Interviewer: The target is a DUF4189 domain-containing protein from unclassified Cyanobacteriota, possibly just one domain of it.

Target sequence: MNIQPHKQPKSQSDVSGGRFNFLSGARKRWLAITSILVSSAVVTLAPNPAISQSNYRTHAAFAISSSNGNFLGYATQYGTREDAEYNALLACGYSDCEIVLWYSNAYGAAARAEDNTLGWAWAESRSQAELNALEACRNTSYTPDTCGLTLSLHSSEY

Starting minibinder sequence: DEDYFELPADAPDGGRVRLDFDADLSPEEREANFEKLVDFYLRNGKFTQDQLGKIFYFLIKIAKKLPDPKVRAAMNARIDALLEAERRRAAAQ

Co-folded model of the target and the binder:
């Protein structure tokens, strides 16, 4: 598989996304193919109060292309809802992409079945977002036992 | 609420395009807005990632509101071609 070091293949072939909030200038910073989760988590200076500060809200969004096997594009670590949605849609990268989820200072999760059914949810805890995404997948899929998590991210994570 | 759409110009020959997104727009007016936004995109050489996302967000939004499925399909094909061109440009870096 054409898996570059940064685009991880697991859910990578059906997921694209990441955080791109820096410098305008080059369209190439964008590329869905460069959706590497660059960890601002390296900025551990902020894990204490800054991570939970209300004036440091992060936004995330998921977009889905139903005509392309429910391909998922996502974006996290944006300062506004609009930028998260714009970047999720660009990461999804098809004209039929639709924003299906936006969340802020919370967890978003997605689960996928072998029949390409996709379930998604957000919640204030990771476990609840994951359970809800799995349940959404199982309630819709013809192969519910094959539902498995493909994405589980806080809005501040890659 | 967002009855129009503007992008600040950040290229030497850039400009702004105003697109009004009103529920009362005719199909012809929606098609004109689509063409204006595509033209703006093609004439400007450089956009930030957020600007690109906004451009394609609104192209997709306009196309979805057109009632004729053949016109929607043609617009979607144009959007897909433009998105593919962006992917190729990025890969060439």
């Amino acid at each position: 598989m054409n898996i570059q070091p940064h685009k991880q293949p697991k859910s990578q072939s059906d997921v694209s996304g990441g955080r791109f909030n820096f410098l305008s200038g080059a369209r190439k910073r964008w590329l869905a193919i460069t959706s590497i989760l660059v960890s601002s988590a390296v900025v551990t200076l902020a894990p204490n109060p800054a991570i939970s500060q209300s004036n440091y809200r992060t936004h995330a969004a998921f977009a889905i292309s139903s005509s392309n096997g429910n391909f998922l594009g996502y974006a996290t670590q944006y300062g506004t809802r609009e930028d998260a949605e714009y970047n999720a849609l660009l990461a999804c990268g098809y004209s039929d992409c639709e924003i299906v989820l936006w969340y802020s200072n919370a967890y978003g999760a997605a689960a996928r079945a072998e029949d390409n059914t996709l379930g998604w949810a957000w919640a204030e805890s990771r476990s609840q977002a994951e359970l809800n995404a799995l349940e959404a997948c199982r309630n819709t899929s013809y192969t519910p036992d094959t539902c498995g998590l493909t994405l589980s991210l806080h809005s501040s994570e890659y | 609420d967002e009855d129009y759409f503007e992008l600040p110009a950040d290229a030497p020959d850039g400009g702004r395009v105003r697109l009004d997104f009103d529920a009362d727009l005719s199909p012809e007016e929606r098609e004109a807005n689509f063409e204006k936004l595509v033209d703006f995109y093609l004439r400007n050489g450089k956009f930030t990632q957020d600007q690109l996302g906004k451009i394609f967000y609104f192209l997709i939004k306009i196309a979805k509101k057109l009632p004729d499925p053949k016109v929607r399909a043609a617009m979607n094909a144009r959007i897909d071609a433009l998105l593919e061109a962006e992917r190729r440009r990025a890969a060439a870096q």

Designer: Every structure and binding outcome here is computed, not measured.

Interviewer: With the starting binder as the reference, what does Lys54→Ser/Phe58→Asp do to binding?

Designer: It is predicted to impair binding severely. Both positions lie in the binder's second helix, where Lys54 rests against the target's Tyr86 and Phe58 grazes it. The pose shifts, and Ser54 still meets that ring, but Asp58 finds no lasting contact. Small polar side chains probably cover an aromatic ring poorly, though I can't divide the blame between them.

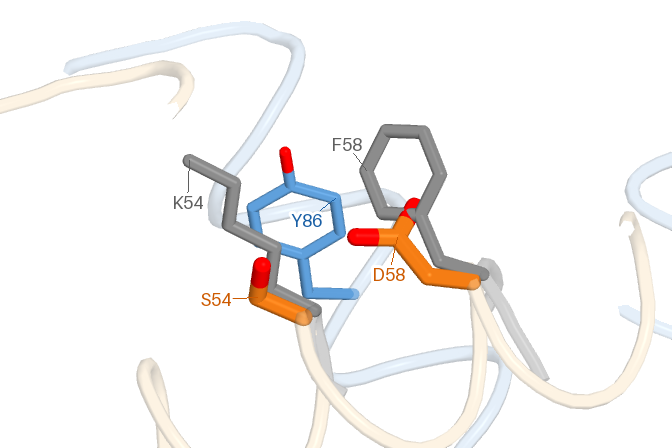
Lys54→Ser/Phe58→Asp beside the target's Tyr86, with old side chains in gray, new ones in orange and target residues in blue. Dashes in these pictures mark polar contacts in a single prediction; some don't hold up in repeat predictions, and the text doesn't count them.

Interviewer: Does the Arg89→Tyr mutant hold onto the target as well as before?

Designer: Yes, about as well, in the prediction. Arg89, in the binder's third helix, has no regular partner. In a shifted pose, the tyrosine lies against the target's Phe20, but this new aromatic contact brings no clear advantage, so the reference stays.

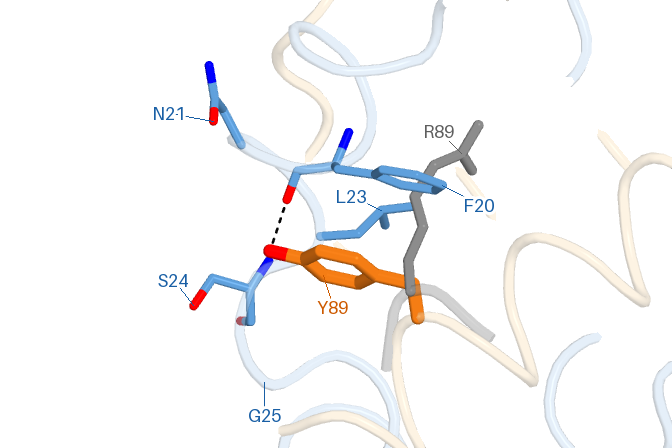
Arg89→Tyr with the target's Phe20, Asn21 and Leu23.

Interviewer: If Lys46→Arg/Ala91→Gly were built, would it beat the reference?

Designer: Probably not; they are predicted to be about even. Position 46 is in a binder loop and position 91 near the end of the third helix. Neither engages the target consistently before or after, which may explain the tolerance. Neither mutation is kept.

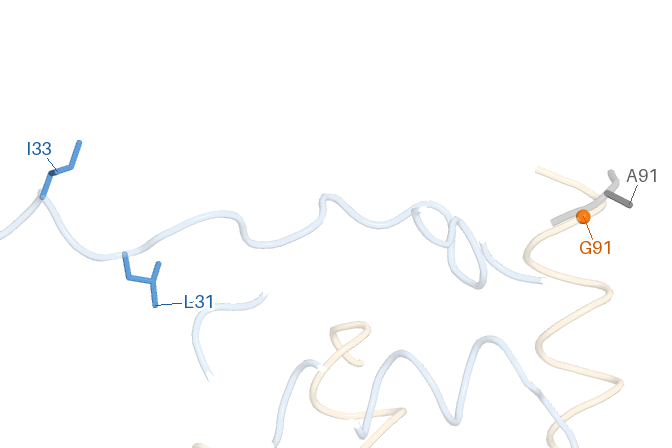
Ala91→Gly with the target's Leu31 and Ile33.

Interviewer: Does Asp50→Glu disrupt association with the target?

Designer: Yes, predicted association is weaker. Asp50, in the binder's second helix, hydrogen-bonds to the target's Asn87 despite sitting near the like charge of the target's Asp83. Glutamate only brushes those residues. The pose moves, and the binder also loses Gln49's hydrogen bond to Asn87, Ile60's packing on Leu89 and Asp80's packing on Ser95. The charge is unchanged, so the extra length seems to be the problem.

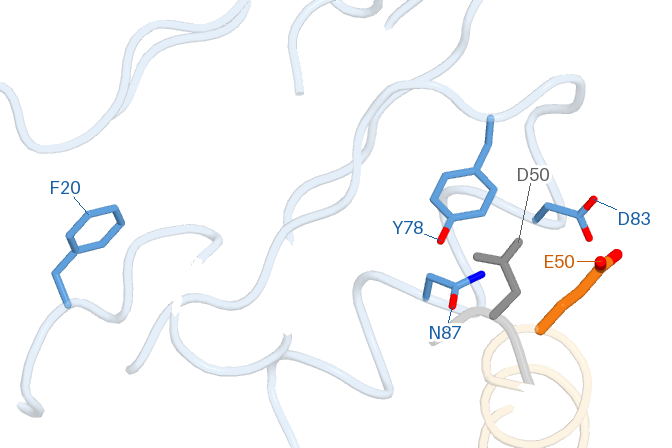
Asp50→Glu with the target's Tyr78, Asp83 and Asn87.

Interviewer: What is the effect of Asn76→Leu/Ala90→Met?

Designer: It reduces modelled binding. Both are in the binder's third helix. Leu76 keeps the asparagine's packing and backbone hydrogen bond with the target's Ser95. Ala90 just skims the target's Lys28, whereas Met90 settles against its Phe20. As the pose shifts, the binder's Arg87 gains contact with the target's Tyr94, while its Ile60 leaves the target's Leu89. These exchanges don't clearly explain the decline or single out either mutation.

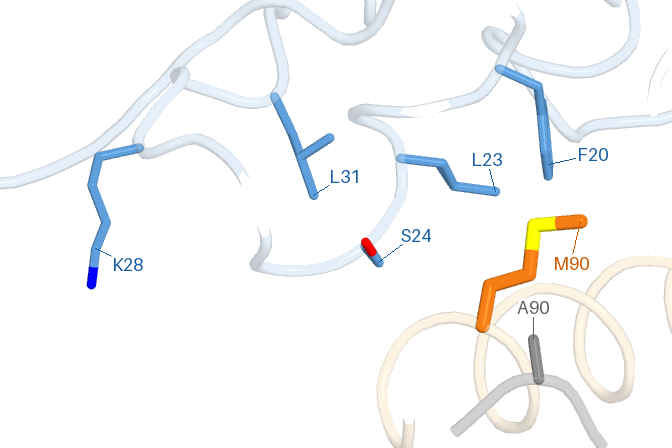
Ala90→Met with the target's Phe20, Leu23 and Lys28.

Interviewer: Does Asp80→Glu keep the same grip?

Designer: No, its predicted hold is far weaker. Asp80, in the binder's third helix, nestles against Ser95 in a target loop, hydrogen-bonding to both its backbone and its side chain. With glutamate, no reliable binding arrangement emerges. I infer that those bonds need the carboxylate at aspartate's shorter reach.

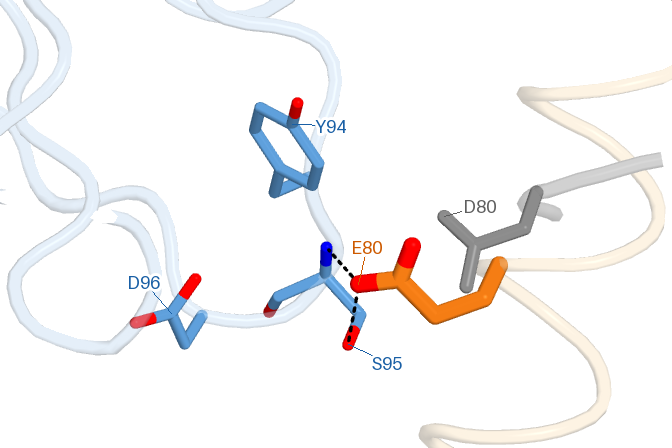
Asp80→Glu with the target's Tyr94, Ser95 and Asp96.

Interviewer: Would Tyr57→Arg/Ile60→Ala outperform the reference?

Designer: Probably not; it is expected to fall far short. From the binder's second helix, Tyr57 covers the target's Tyr86 and Leu89, and Ile60 touches its Leu89 and Ser95. The mutant cannot be placed on the target with confidence. Trading a ring for a charged chain while shortening its neighbour plausibly strips away nonpolar packing, but either mutation could dominate.

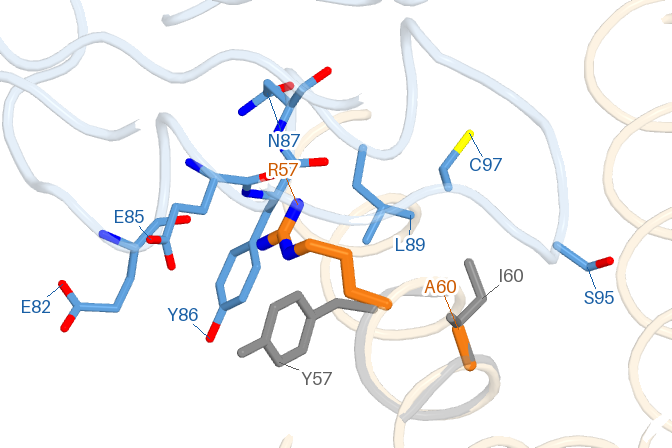
Tyr57→Arg/Ile60→Ala with the target's Tyr86, Leu89 and Ser95.

Interviewer: Does Lys64→Asp interfere with association?

Designer: Yes, severely, according to the prediction. Lys64, further along the binder's second helix, lies against Glu98 on a target strand and forms a salt bridge with it. Aspartate has no lasting contact, the pose changes, and the binder's Asp80 stops packing on the target's Ser95. A short, negative side chain cannot replace that bridge and may be repelled by the glutamate.

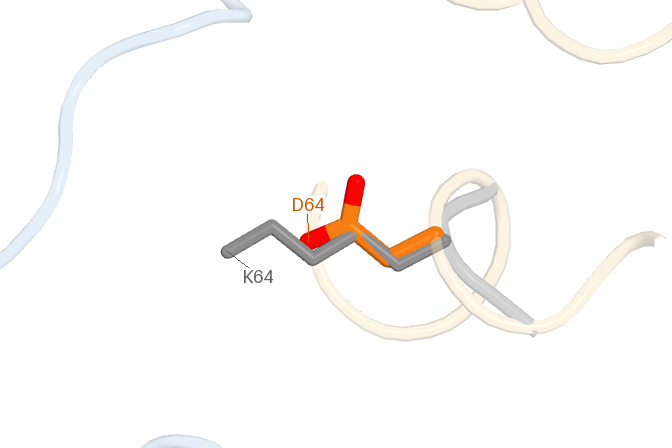
Lys64→Asp, with no target residue close enough to be drawn.

Interviewer: How does Gly53→Ala affect binding?

Designer: It enhances predicted binding. Gly53, in the binder's second helix, only grazes Tyr86 and Leu90 on a target helix. Alanine packs against both, and against the target's Asn87 too. The pose adjusts and the binder's Ile60 loses the target's Leu89, evidently an affordable loss. The methyl group probably fills a small gap, and alanine also favors a helix more than glycine does. This mutant becomes the reference.

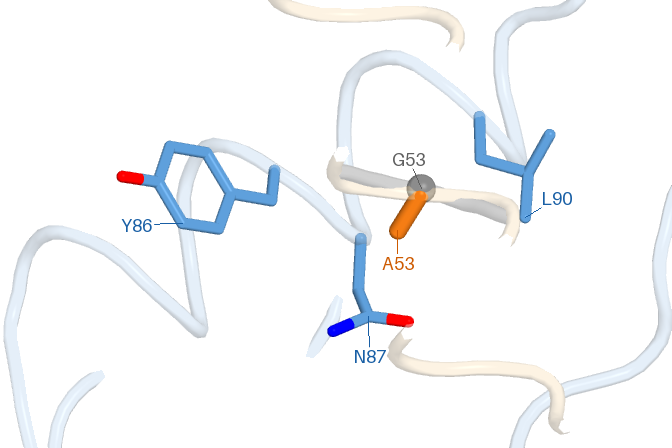
Gly53→Ala with the target's Tyr86, Asn87 and Leu90.

Interviewer: With Ile79→His added, does the binder hold on as well?

Designer: No, it is modelled to hold on much less well. Ile79, in the binder's third helix, rests on the target's Ser95, and histidine leaves no dependable pose. Although serine is polar, this spot may need isoleucine's branched, nonpolar shape more than a possible hydrogen-bonding partner.

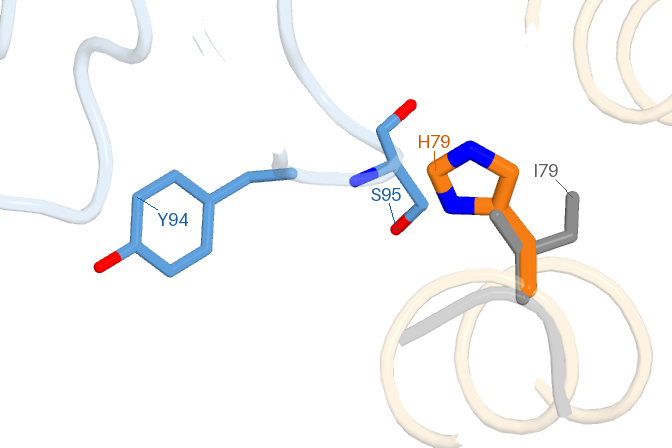
Ile79→His with the target's Tyr94 and Ser95.

Interviewer: Suppose Pro8→Asp/Leu83→Phe were made. Would it beat the reference?

Designer: Most likely, yes; predicted binding improves. Position 8, in the binder's first strand, has no stable target contact either way. Leu83, in its third helix, sits on the target's Gly93 and Tyr94, and phenylalanine keeps those contacts while reaching the target's Leu90. The binder's Phe58 also comes to rest on the target's Tyr86. The broader ring is a plausible cause, but the mutations arrive together, so credit is uncertain. Both enter the new reference.

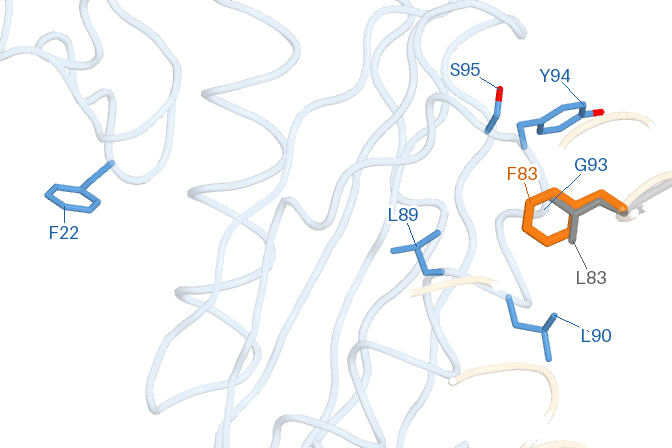
Leu83→Phe with the target's Leu90, Gly93 and Tyr94.

Interviewer: Is association disrupted by Ile79→Val/Phe83→Met?

Designer: Yes, the predicted loss is large. In the binder's third helix, Val79 still meets the target's Ser95, and Met83 still meets its Leu90, Gly93 and Tyr94. The partners are unchanged, so they don't explain the result. A shorter branch and a flexible chain in place of a ring may simply fit less snugly.

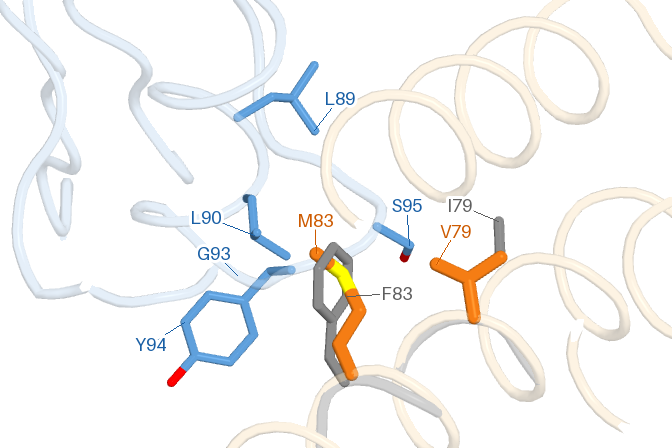
Ile79→Val/Phe83→Met with the target's Leu90, Gly93, Tyr94 and Ser95.

Interviewer: Explain what Ala53→His does to binding.

Designer: It sharply impairs predicted binding. The binder's Ala53 fits against the target's Tyr86, Asn87 and Leu90, whereas histidine yields no trustworthy pose. Taken with the glycine result, this suggests a space that welcomes a methyl group but cannot accommodate a ring.

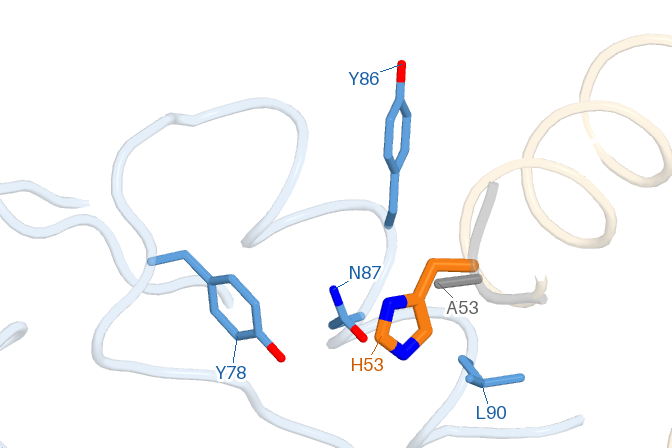
Ala53→His with the target's Tyr86, Asn87 and Leu90.

Interviewer: Does the Asp20→Glu mutant hold on as well as the reference?

Designer: Yes, predicted binding is about the same. Position 20 is in the binder's second strand, where neither residue keeps contact with the target. The lengthening that is costly at binder positions 50 and 80 seems harmless where there is no target hydrogen bond to preserve. The reference keeps aspartate.

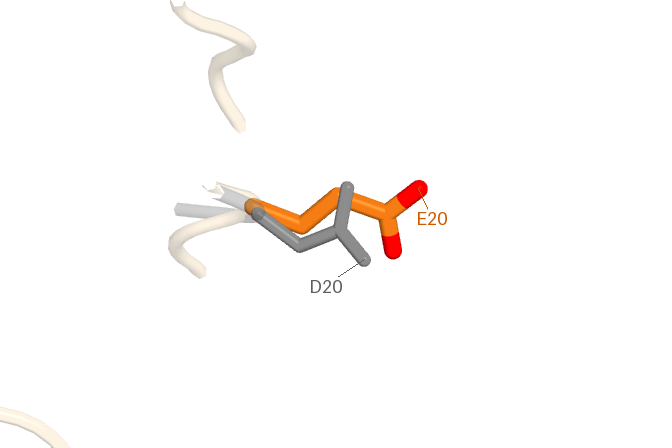
Asp20→Glu, with no target residue near enough to be drawn.

Interviewer: Would an Ile79→Arg mutant come out ahead?

Designer: Probably not; it is predicted to trail badly. The binder's Ile79 packs on the target's Ser95, and with arginine there is no convincing placement of the binder. As with histidine, a bulkier, more polar side chain seems ill suited to this close contact.

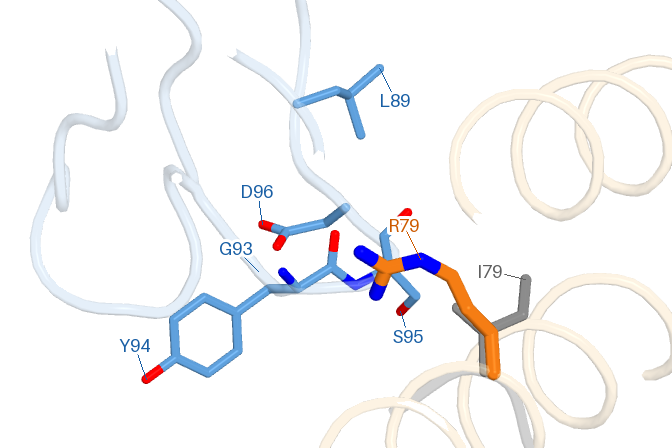
Ile79→Arg with the target's Tyr94, Ser95 and Asp96.

Interviewer: Does Phe83→Met on its own disrupt association?

Designer: Yes, modelled association weakens. Methionine touches the target's Leu90, Gly93 and Tyr94 just as phenylalanine does, but the binder's nearby Asp80 no longer packs on the target's Ser95. The rigid ring may help seat this helix against the loop. The drop is smaller than with Ile79→Val/Phe83→Met, suggesting that valine adds a cost of its own in that pair. The reference stands.

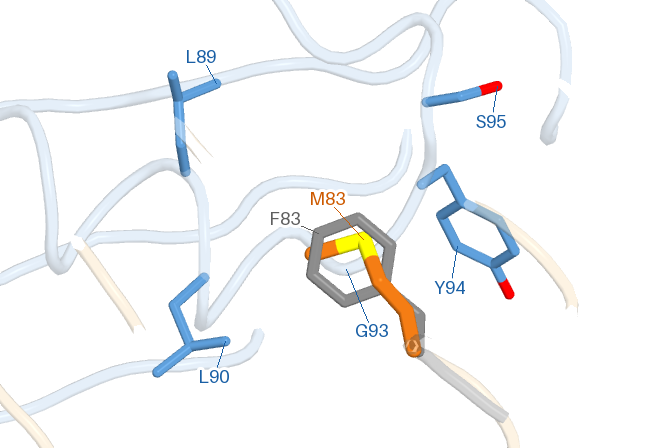
Phe83→Met with the target's Leu90, Gly93, Tyr94 and Ser95.

Interviewer: Which design is best overall?

Designer: The one carrying Pro8→Asp/Gly53→Ala/Leu83→Phe. Its predicted binding is far better than the starting binder's, and its interface is modelled with confidence.

Final sequence: DEDYFELDADAPDGGRVRLDFDADLSPEEREANFEKLVDFYLRNGKFTQDQLAKIFYFLIKIAKKLPDPKVRAAMNARIDALFEAERRRAAAQ

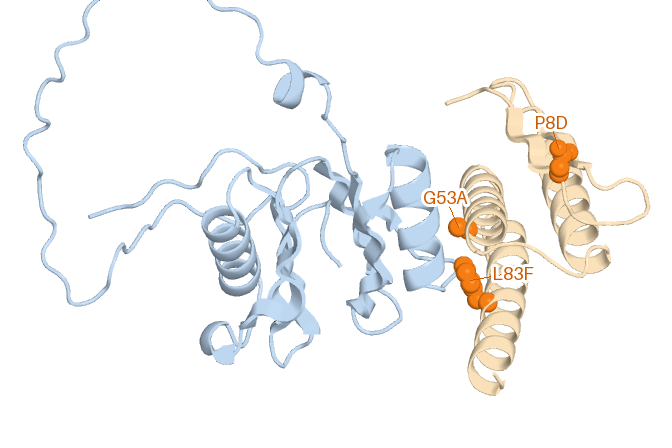
The whole final complex, with the target in pale blue, the binder in pale orange and side chains that differ from the start as orange spheres.

Interviewer: What does this target want from a binder?

Designer: The predictions favor close packing on the target's helical patch of Tyr86, Leu89 and Leu90. The binder's second helix supplies it through a small alanine at 53, surrounded by Leu52, Lys54, Phe56, Tyr57 and Phe58. Polar contacts flank that patch: the binder's Gln49 and short Asp50 hydrogen-bond to the target's Asn87, and its positive Lys64 pairs with the target's Glu98.

Against the target loop from Gly93 to Ser95, they favor a branched, nonpolar isoleucine at binder position 79, a short aspartate at 80 and an aromatic phenylalanine at 83. The binder's Ile60 adds packing there, and its Asn76 and Arg87 add hydrogen bonds.

They argue against lengthening the aspartates at binder positions 50 and 80, making 64 negative, crowding 53, putting bulky polar residues at 79 or replacing the ring at 83 with methionine. The paired mutations also caution against thinning the packing at 54, 57, 58 and 60. New contacts with the target's Phe20 bring no predicted gain in the mutants that make them, so the better prospect is a closer fit to that helix and loop.